# Substitutions in an antibody Fv against a DUF3303 domain-containing protein

The target is a DUF3303 domain-containing protein: MPTYIYFVLYKLKELSPEEEERARNEWEKITEEWPPEVRLIGVYDHAWGTEYNGIMVLESESMDSFTRFWKWFRDKVRWYVPETRTIIATKR

The starting Fv, with its heavy chain (HC) and light chain (LC) each numbered sequentially: VH: QVQLVQSGAEVKKPGSSVKVSCKASGYNFIFDPMHWVRQAPGQGLEWIGVINPNNGRTAYNQKFKGRATITADKSTSTAYMELSSLRSEDTAVYYCARQRPMLFFFSYYVDVWGQGTLVTVSS VL: QIQLTQSPSSLSASVGDRVTITCSASSSVEYIYWYQQKPGKAPKAWIYKTSRLESGVPSRFSGSGSGTDYTLTISSLQPEDFATYYCQQYSNGPFTFGGGTKVEIK

Structure prediction before any mutation:
């Protein structure tokens, strides 16, 4: 049963201090509702060599679990994460 | 409500070890790094180290590397800091502190602190 | 490991005074964070990313600076502002704190 790794390249909208506070408060609730089947490995900014602002790395044992997670997660964050690109690999 | 509750005060002899616990509630423990900071009487704040509770990865202030061990138990939402080979200058209040949620907004500071645990090292 | 030097280490001031606290880094940092601590209590996050006030922090507080030199300013000191203030950074490795600045009455 392979572990899938998801490298999510993201772009961020520039936020006002008020919008940043909203996003931070929403993040706390997102983490409380986070499905255990999808694990956040890390978030890395300054993705040199691309047009994107950073990379979020996730893993799961099931692509179906990631697909359900992603629909849910995008609905929460798309107001300030307007663009993403996901690269999927298997962990050897 | 986010809360960090630490174990009680301890009195230790030089050369012994102490292990302080920090139980988290009101948030998802595995998402936010947990820091340990100490404050000697009448002195400033001194960073000891950090753990990512999700994967157990740690980083330490070089001053404490080799003596400090930070661990986390996901099942009980509890972080631990153990300090060995205690000396009188290790007498301090030890705090755990949650790093402010950092996804996308790279804020590297702590927002919620435990109440502190006084560790007194005397012969 | 970046050293943070706060100045002054302590000061005495009256209600209504303008107070400025400095934090100097041994090499360039991206941001400075500030904490307020009252005696017997854990510190509170106060200013983040150099100049942004935490929720509930009065507008008389401000933060500024770049590179190696940063300040916290209280435009008109109030009774509840008497505390110790610490700066902190993370731009290059582990967290480091300044030595603190104690703001006292008279």
């Amino acid at each position: 049963m392979p572990t899938y790794i998801y490298f999510v390249l993201y772009k961020l909208k520039e936020l006002s201090p008020e919008e940043e506070e909203r996003a931070r408060n929403e993040w706390e609730k997102i983490t409380e509702e986070w499905p255990p089947e999808v694990r956040l490995i890390g978030v890395y900014d300054h993705a040199w060599g691309t047009e994107y602002n950073g990379i979020m790395v996730l893993e799961s044992e099931s692509m179906d679990s990631f697909t359900r997670f992603w629909k849910w997660f995008r609905d929460k964050v798309r107001w300030y994460v307007p663009e993403t690109r996901t690269i999927i690999a298997t962990k050897r | 409500q986010v809360q960090l509750v630490q174990s009680g005060a301890e009195v230790k002899k030089p050369g012994s070890s102490v292990k302080v616990s920090c139980k988290a509630s009101g948030y998802n423990f595995i998402f936010d790094p947990m820091h340990w900071v100490r404050q000697a009487p009448g002195q400033g704040l001194e960073w000891i180290g950090v753990i990512n509770p999700n994967n157990g990865r740690t980083a330490y202030n070089q001053k404490f590397k080799g003596r400090a061990t930070i661990t986390a138990d996901k099942s009980t939402s509890t972080a631990y800091m153990e300090l060995s080979s205690l000396r009188s200058e290790d007498t301090a209040v030890y705090y755990c502190a949650r790093q402010r949620p950092m996804l996308f907004f790279f804020s590297y500071y702590v927002d919620v602190w435990g109440q502190g645990t006084l560790v007194t090292v005397s012969s | 490991q970046i050293q943070l030097t706060q100045s002054p280490s302590s000061l005495s001031a009256s209600v209504g005074d303008r107070v400025t606290i400095t934090c100097s880094a041994s090499s360039s940092v991206e941001y400075i964070y500030w904490y307020q601590q009252k005696p017997g209590k854990a510190p509170k996050a106060w200013i983040y990313k150099t100049s942004r006030l935490e929720s509930g922090v009065p507008s008389r507080f401000s933060g500024s600076g770049s590179g190696t030199d940063y300040t916290l300013t209280i435009s008109s000191l109030q009774p509840e502002d008497f505390a110790t203030y610490y700066c902190q950074q993370y731009s290059n490795g582990p967290f480091t704190f300044g030595g603190g600045t104690k703001v006292e009455i008279k």

All structures and binding effects here are computed predictions, not experimental measurements.

1. The bottom line on HC F31P with LC Y48F is much poorer predicted binding than the starting design. HC F31, in CDR-H1, lies against target W27, T31, W34 and L40, while LC Y48, in the framework, only grazes target E20 and R24. The candidate cannot be placed reliably on the target. Losing the aromatic ring at HC 31 is a plausible cause, though neither substitution is tested alone.

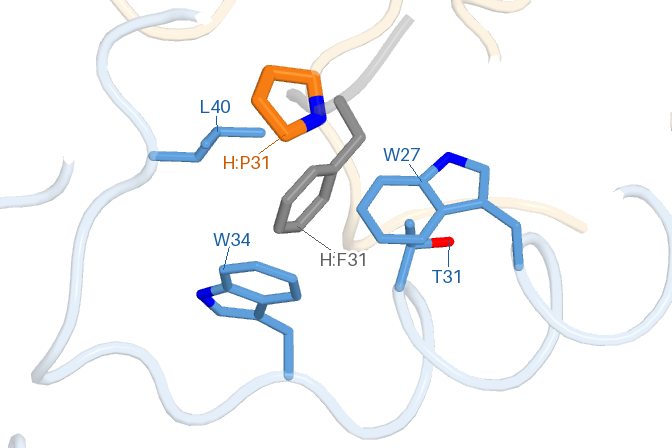
HC F31P, overlaid on the earlier pose near target W27, T31, W34 and L40, with the old side chain gray, the new one orange and target residues blue. Here and below, any dashes link polar atoms that lie close in one sampled model; the text follows the consensus of the predictions, so the two can differ.

2. With HC L103I and S107Y in place in CDR-H3, predicted binding is stronger than for the starting design. Isoleucine keeps leucine's contacts with target W27, L40, V43 and M56 but loses F73. The serine has no steady partner, whereas the longer tyrosine hydrogen-bonds to target E20. That bond may contribute, but the pair shares the credit and becomes the current lead.

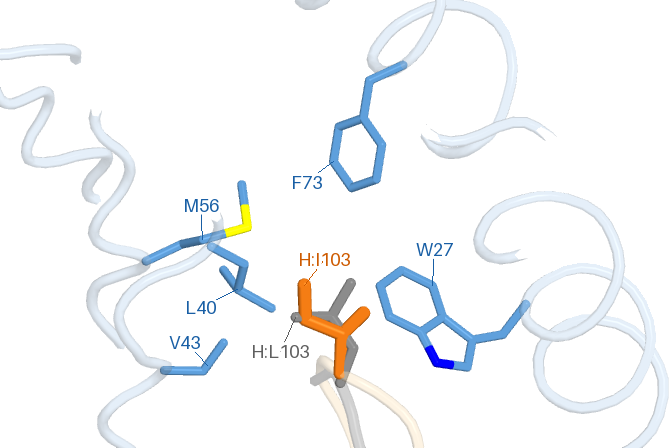
HC L103I among target W27, L40, V43, M56 and F73.

3. When it comes to HC F106K, predicted binding gets better. Phenylalanine rests against target V43 and D45; lysine stays against D45 and adds a salt bridge to it. A positive side chain probably suits this acidic neighbor better than a nonpolar ring does. The substitution is carried forward.

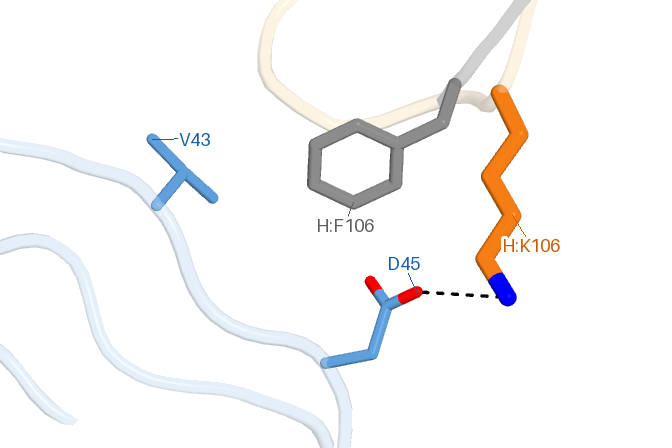
HC F106K beside target V43 and D45.

4. Together, HC R100P and I103G seem to help predicted binding. Proline settles against target R24, which the arginine only brushes, and removes a positive charge near it. Glycine gives up isoleucine's packing against target W27, but HC F104 now reaches that residue and HC F105 gains target L12. The loop may fit better overall, even though HC F31 loses target W27 and HC K106 loses its salt bridge. Both substitutions are kept.

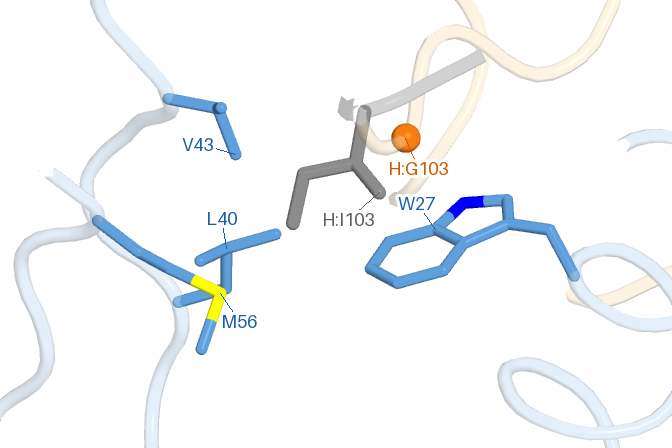
HC I103G near target W27, L40, V43 and M56.

5. HC M102I likely makes a better binder than the current lead, by prediction. Methionine only skims target W27, whereas isoleucine hydrogen-bonds to it through the backbone and sits against target V43. The bridge from HC K106 to target D45 also returns. The branched, less flexible side chain may help seat the loop, and this candidate becomes the current lead.

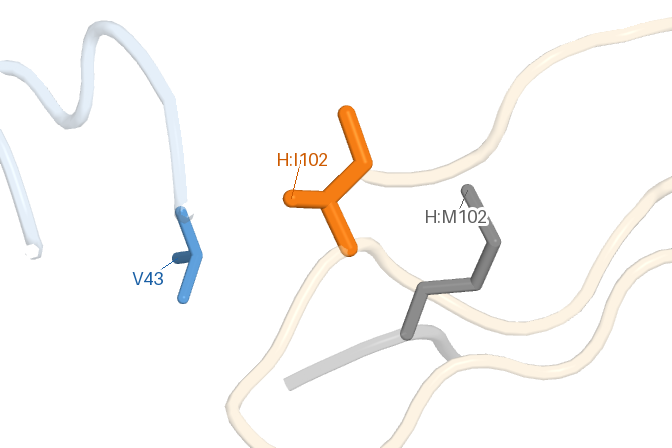
HC M102I beside target V43.

6. The verdict on HC F104I with Y109D is far poorer predicted binding. HC F104 nestles among target Y10, L12, W27, M56, F73, V77, Y80 and V81, of which the smaller isoleucine reaches only Y10 and L12. At HC 109, a salt bridge to target R24 replaces tyrosine's hydrogen bond and packing. The new charge pair probably cannot make up for an underfilled hydrophobic pocket, and neither substitution is kept.

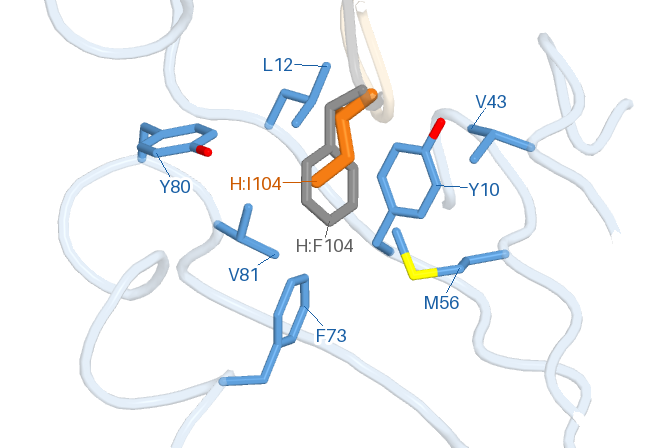
HC F104I among target Y10, L12, V43, M56, F73, Y80 and V81.

7. With HC F31Y and I102L in place, modelled binding is weaker than for the current lead. Tyrosine keeps the contacts with target T31, W34 and L40 and adds a hydrogen bond to the L40 backbone. Leucine, however, loses the backbone bond to target W27 and only grazes V43, and the HC K106 salt bridge goes too. Side-chain shape at HC 102 may matter more than the added bond. The lead stands.

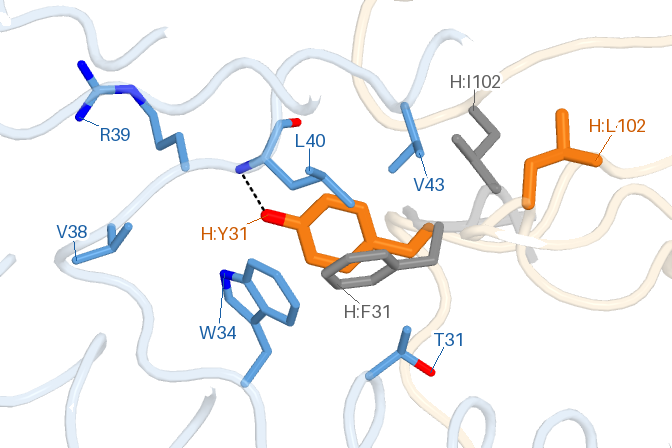
HC F31Y and I102L with target T31, W34, V38, R39, L40 and V43.

8. As for LC R52K, in CDR-L2, predicted binding gets much worse. Both arginine and lysine form a salt bridge with target E20, so the contacts do not explain the drop. Arginine's broad, flat charged group may offer a geometry that lysine cannot match. The arginine stays.

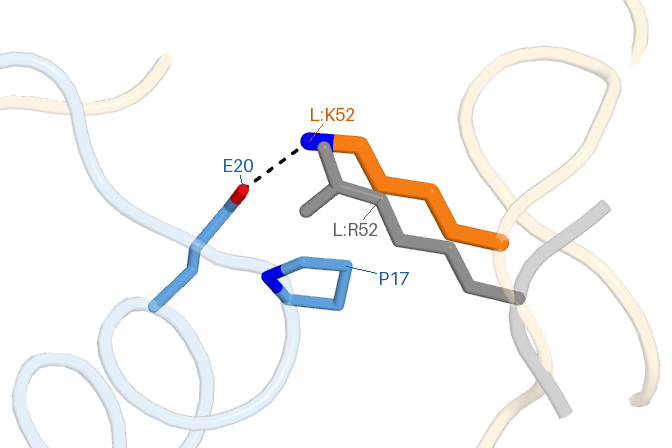
LC R52K near target P17 and E20.

9. HC G103T and F104D seem to hurt predicted binding badly. Glycine lightly touches target W27 and V43 and phenylalanine fills the hydrophobic pocket, but the candidate has no trustworthy bound position to compare. Burying aspartate's charge among nonpolar residues would be costly, and threonine may also constrain the loop. Both are dropped.

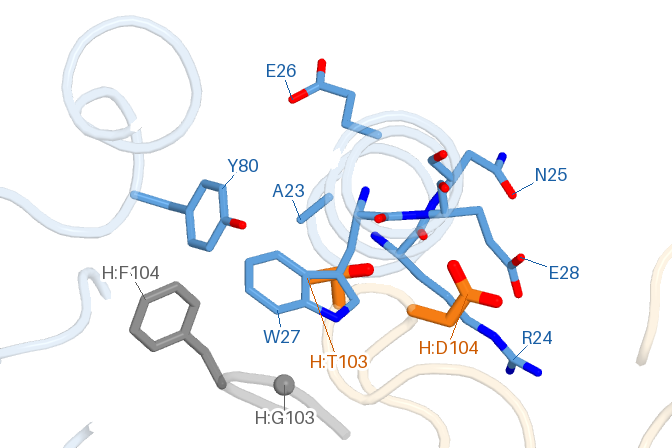
HC F104D and G103T, overlaid on the earlier pose, with target A23, R24, N25, E26, W27, E28 and Y80.

10. The bottom line on HC F104Y with K106P is much poorer computed binding. Tyrosine keeps the pocket contacts except target V77, but brings a hydroxyl into largely nonpolar surroundings. Proline loses lysine's packing and salt bridge with target D45, along with its hydrogen bond to the V43 backbone. Either change could be responsible, and the lead is unchanged.

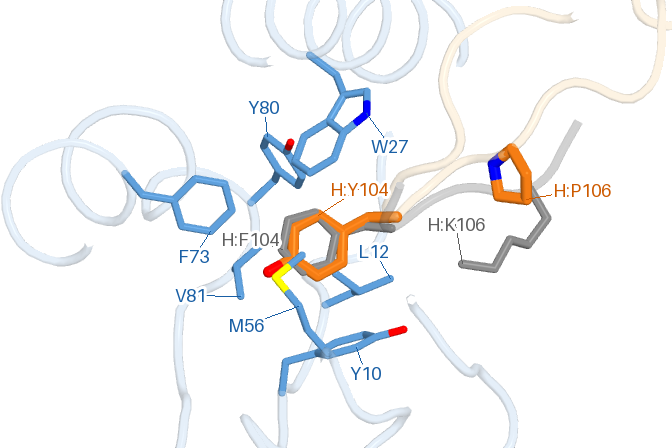
HC F104Y and K106P with target Y10, L12, W27, M56, F73, Y80 and V81.

11. With HC F105L and Y107L in place, predicted binding is far weaker than for the current lead. At HC 105, leucine keeps target L15 and gains A23 but gives up L12, E20 and Y80. At HC 107, leucine still rests on target R24 but cannot hydrogen-bond to E20. The HC K106 salt bridge also disappears, so the cost may be spread along the loop. Neither substitution is retained.

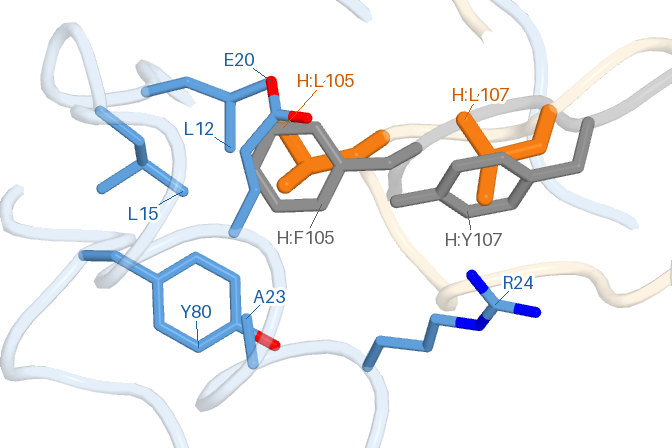
HC F105L and Y107L with target L12, L15, E20, A23, R24 and Y80.

12. When it comes to HC P101T with Y107F, modelled binding gets much worse. Proline lies against target W27 and E28, whereas threonine merely brushes W27. Phenylalanine keeps target R24 but lacks the hydroxyl that bonds to E20. HC I102 also loses its backbone bond to target W27, which suggests a shifted loop. The lead holds.

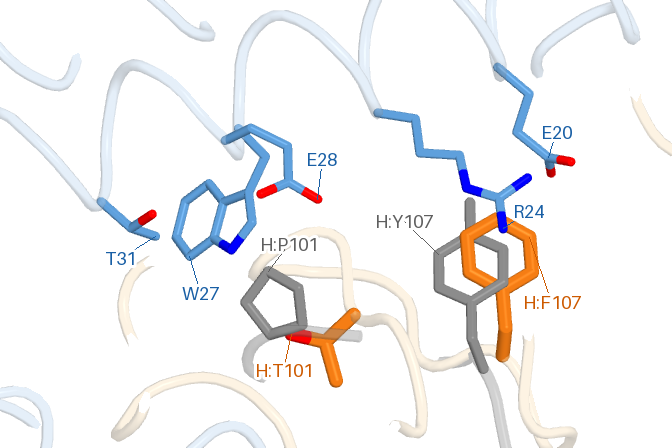
HC Y107F and P101T with target E20, R24, W27, E28 and T31.

13. HC Y107F with LC E54Q appears to hurt predicted binding severely. The ring again stays on target R24 and loses the bond to E20, while glutamine gives up glutamate's faint contact with R24. HC Y109 also stops packing against target R24, and the HC K106 salt bridge is lost. The missing hydroxyl is a recurring suspect, though removing a negative charge near target R24 may matter too. Both are set aside.

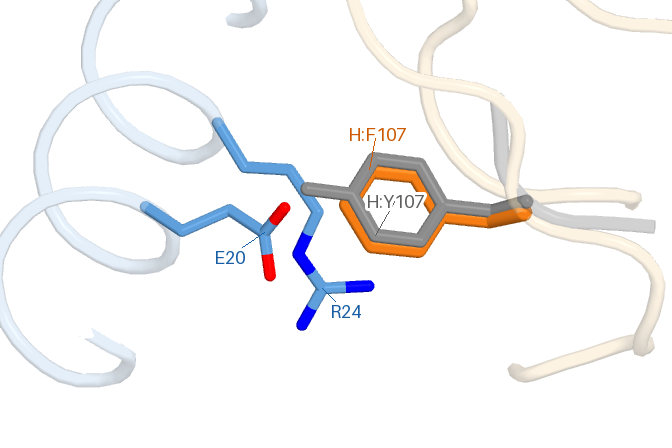
HC Y107F beside target E20 and R24.

14. HC R98Y with LC K49A is predicted to give a far poorer binder than the current lead. In the lead, HC R98 forms a salt bridge with target E28, and LC K49 forms one with target E20. Both replacements are uncharged, and no dependable model of the complex emerges. One or both bridges probably help position the antibody, and both basic residues stay.

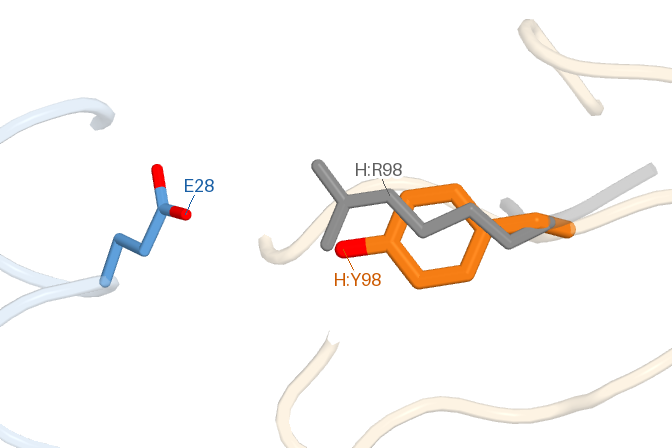
HC R98Y near target E28.

15. The verdict on HC F105H is that predicted binding is essentially unaffected. Phenylalanine touches target L12, L15, E20 and Y80, while histidine keeps only Y80, and HC K106 loses its bond to the target V43 backbone. The contacts would suggest a penalty, so they do not explain this result; a visible contact need not contribute much. The current lead keeps phenylalanine.

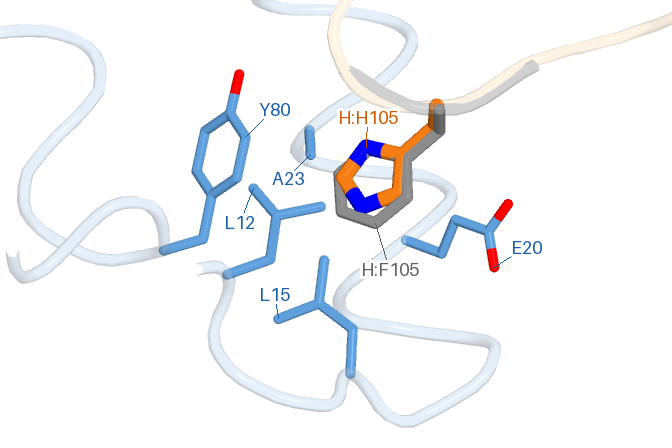
HC F105H among target L12, L15, E20, A23 and Y80.

16. With HC N28W and F104Y in place, computed binding is much weaker than for the current lead. HC N28, in CDR-H1, lies against target T31 and hydrogen-bonds to its backbone, while HC F104 occupies the pocket. The candidate's placement is too uncertain to read new contacts from. Tryptophan may be too bulky, or the pocket may resist tyrosine's hydroxyl, which would also fit candidate 10. Neither is kept.

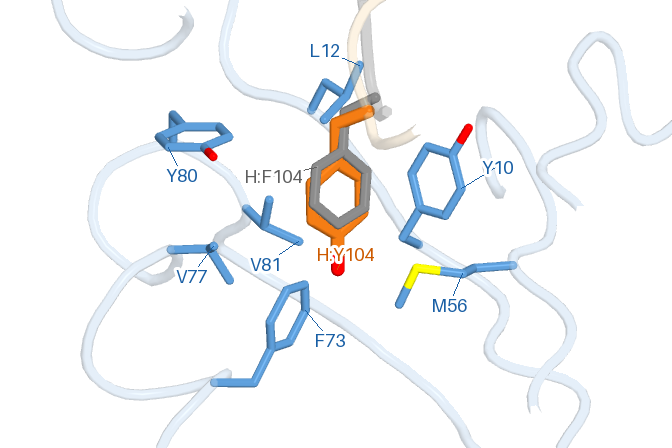
HC F104Y with target Y10, L12, M56, F73, V77, Y80 and V81.

17. As for HC G103P with Y107F, predicted binding gets far worse. Proline presses against target W27 and V43, which glycine only skims, but HC I102 loses its backbone bond and HC K106 its salt bridge. Phenylalanine touches target E20 and R24 without tyrosine's hydrogen bond. The extra packing apparently fails to repay these polar losses, and the lead is unchanged.

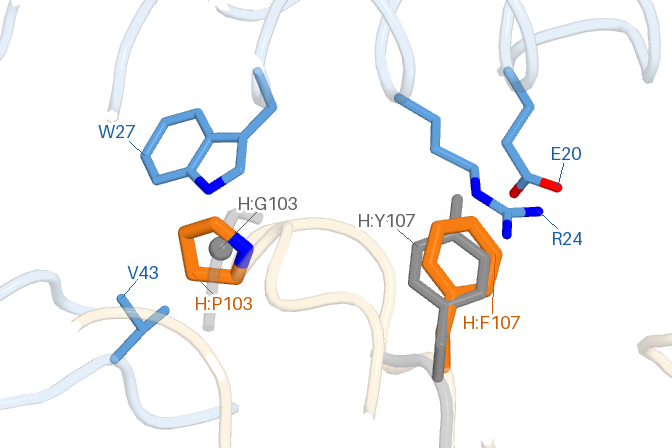
HC Y107F and G103P with target E20, R24, W27 and V43.

The best design overall is candidate 5, which is predicted to bind far better than the start. It differs from the start by HC R100P, M102I, L103G, F106K and S107Y, all in CDR-H3.

Its sequence is: VH: QVQLVQSGAEVKKPGSSVKVSCKASGYNFIFDPMHWVRQAPGQGLEWIGVINPNNGRTAYNQKFKGRATITADKSTSTAYMELSSLRSEDTAVYYCARQPPIGFFKYYYVDVWGQGTLVTVSS VL: QIQLTQSPSSLSASVGDRVTITCSASSSVEYIYWYQQKPGKAPKAWIYKTSRLESGVPSRFSGSGSGTDYTLTISSLQPEDFATYYCQQYSNGPFTFGGGTKVEIK

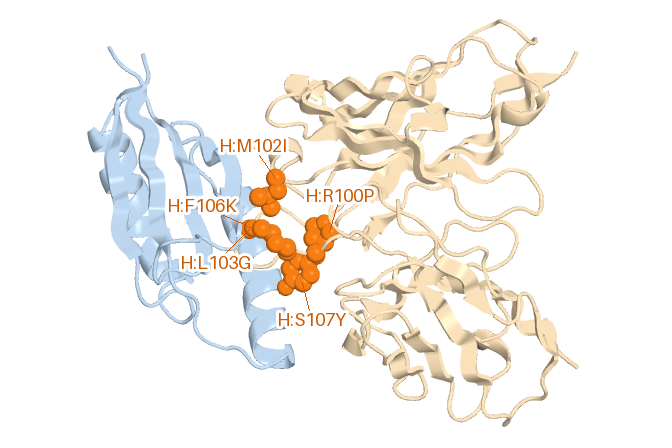
The final complex, with the target pale blue, the binder pale orange and the side chains that differ from the start as orange spheres.

The predictions favor a binder that fills the target's hydrophobic pocket with phenylalanine at HC 104. Candidates with smaller, charged or hydroxyl-bearing residues there all fare much worse, although each carries a second substitution. Nearby they favor isoleucine at HC 102 and, on the evidence of paired changes, prolines at HC 100 and 101 and glycine at HC 103. HC 105 accepts either phenylalanine or histidine. HC N28 and F31 cover the patch around target T31.

Around this core, the predictions favor partners for the target's charges: HC K106 for target D45, HC R98 for target E28, HC Y109 and D111 for target R24, and HC Y107 with LC K49 and R52 for target E20. Of these, only lysine at HC 106 and arginine at LC 52 are supported by single substitutions. The predictions argue against removing the basic partners, dropping the hydroxyl at HC 107, or assuming that a conservative exchange such as arginine to lysine is harmless.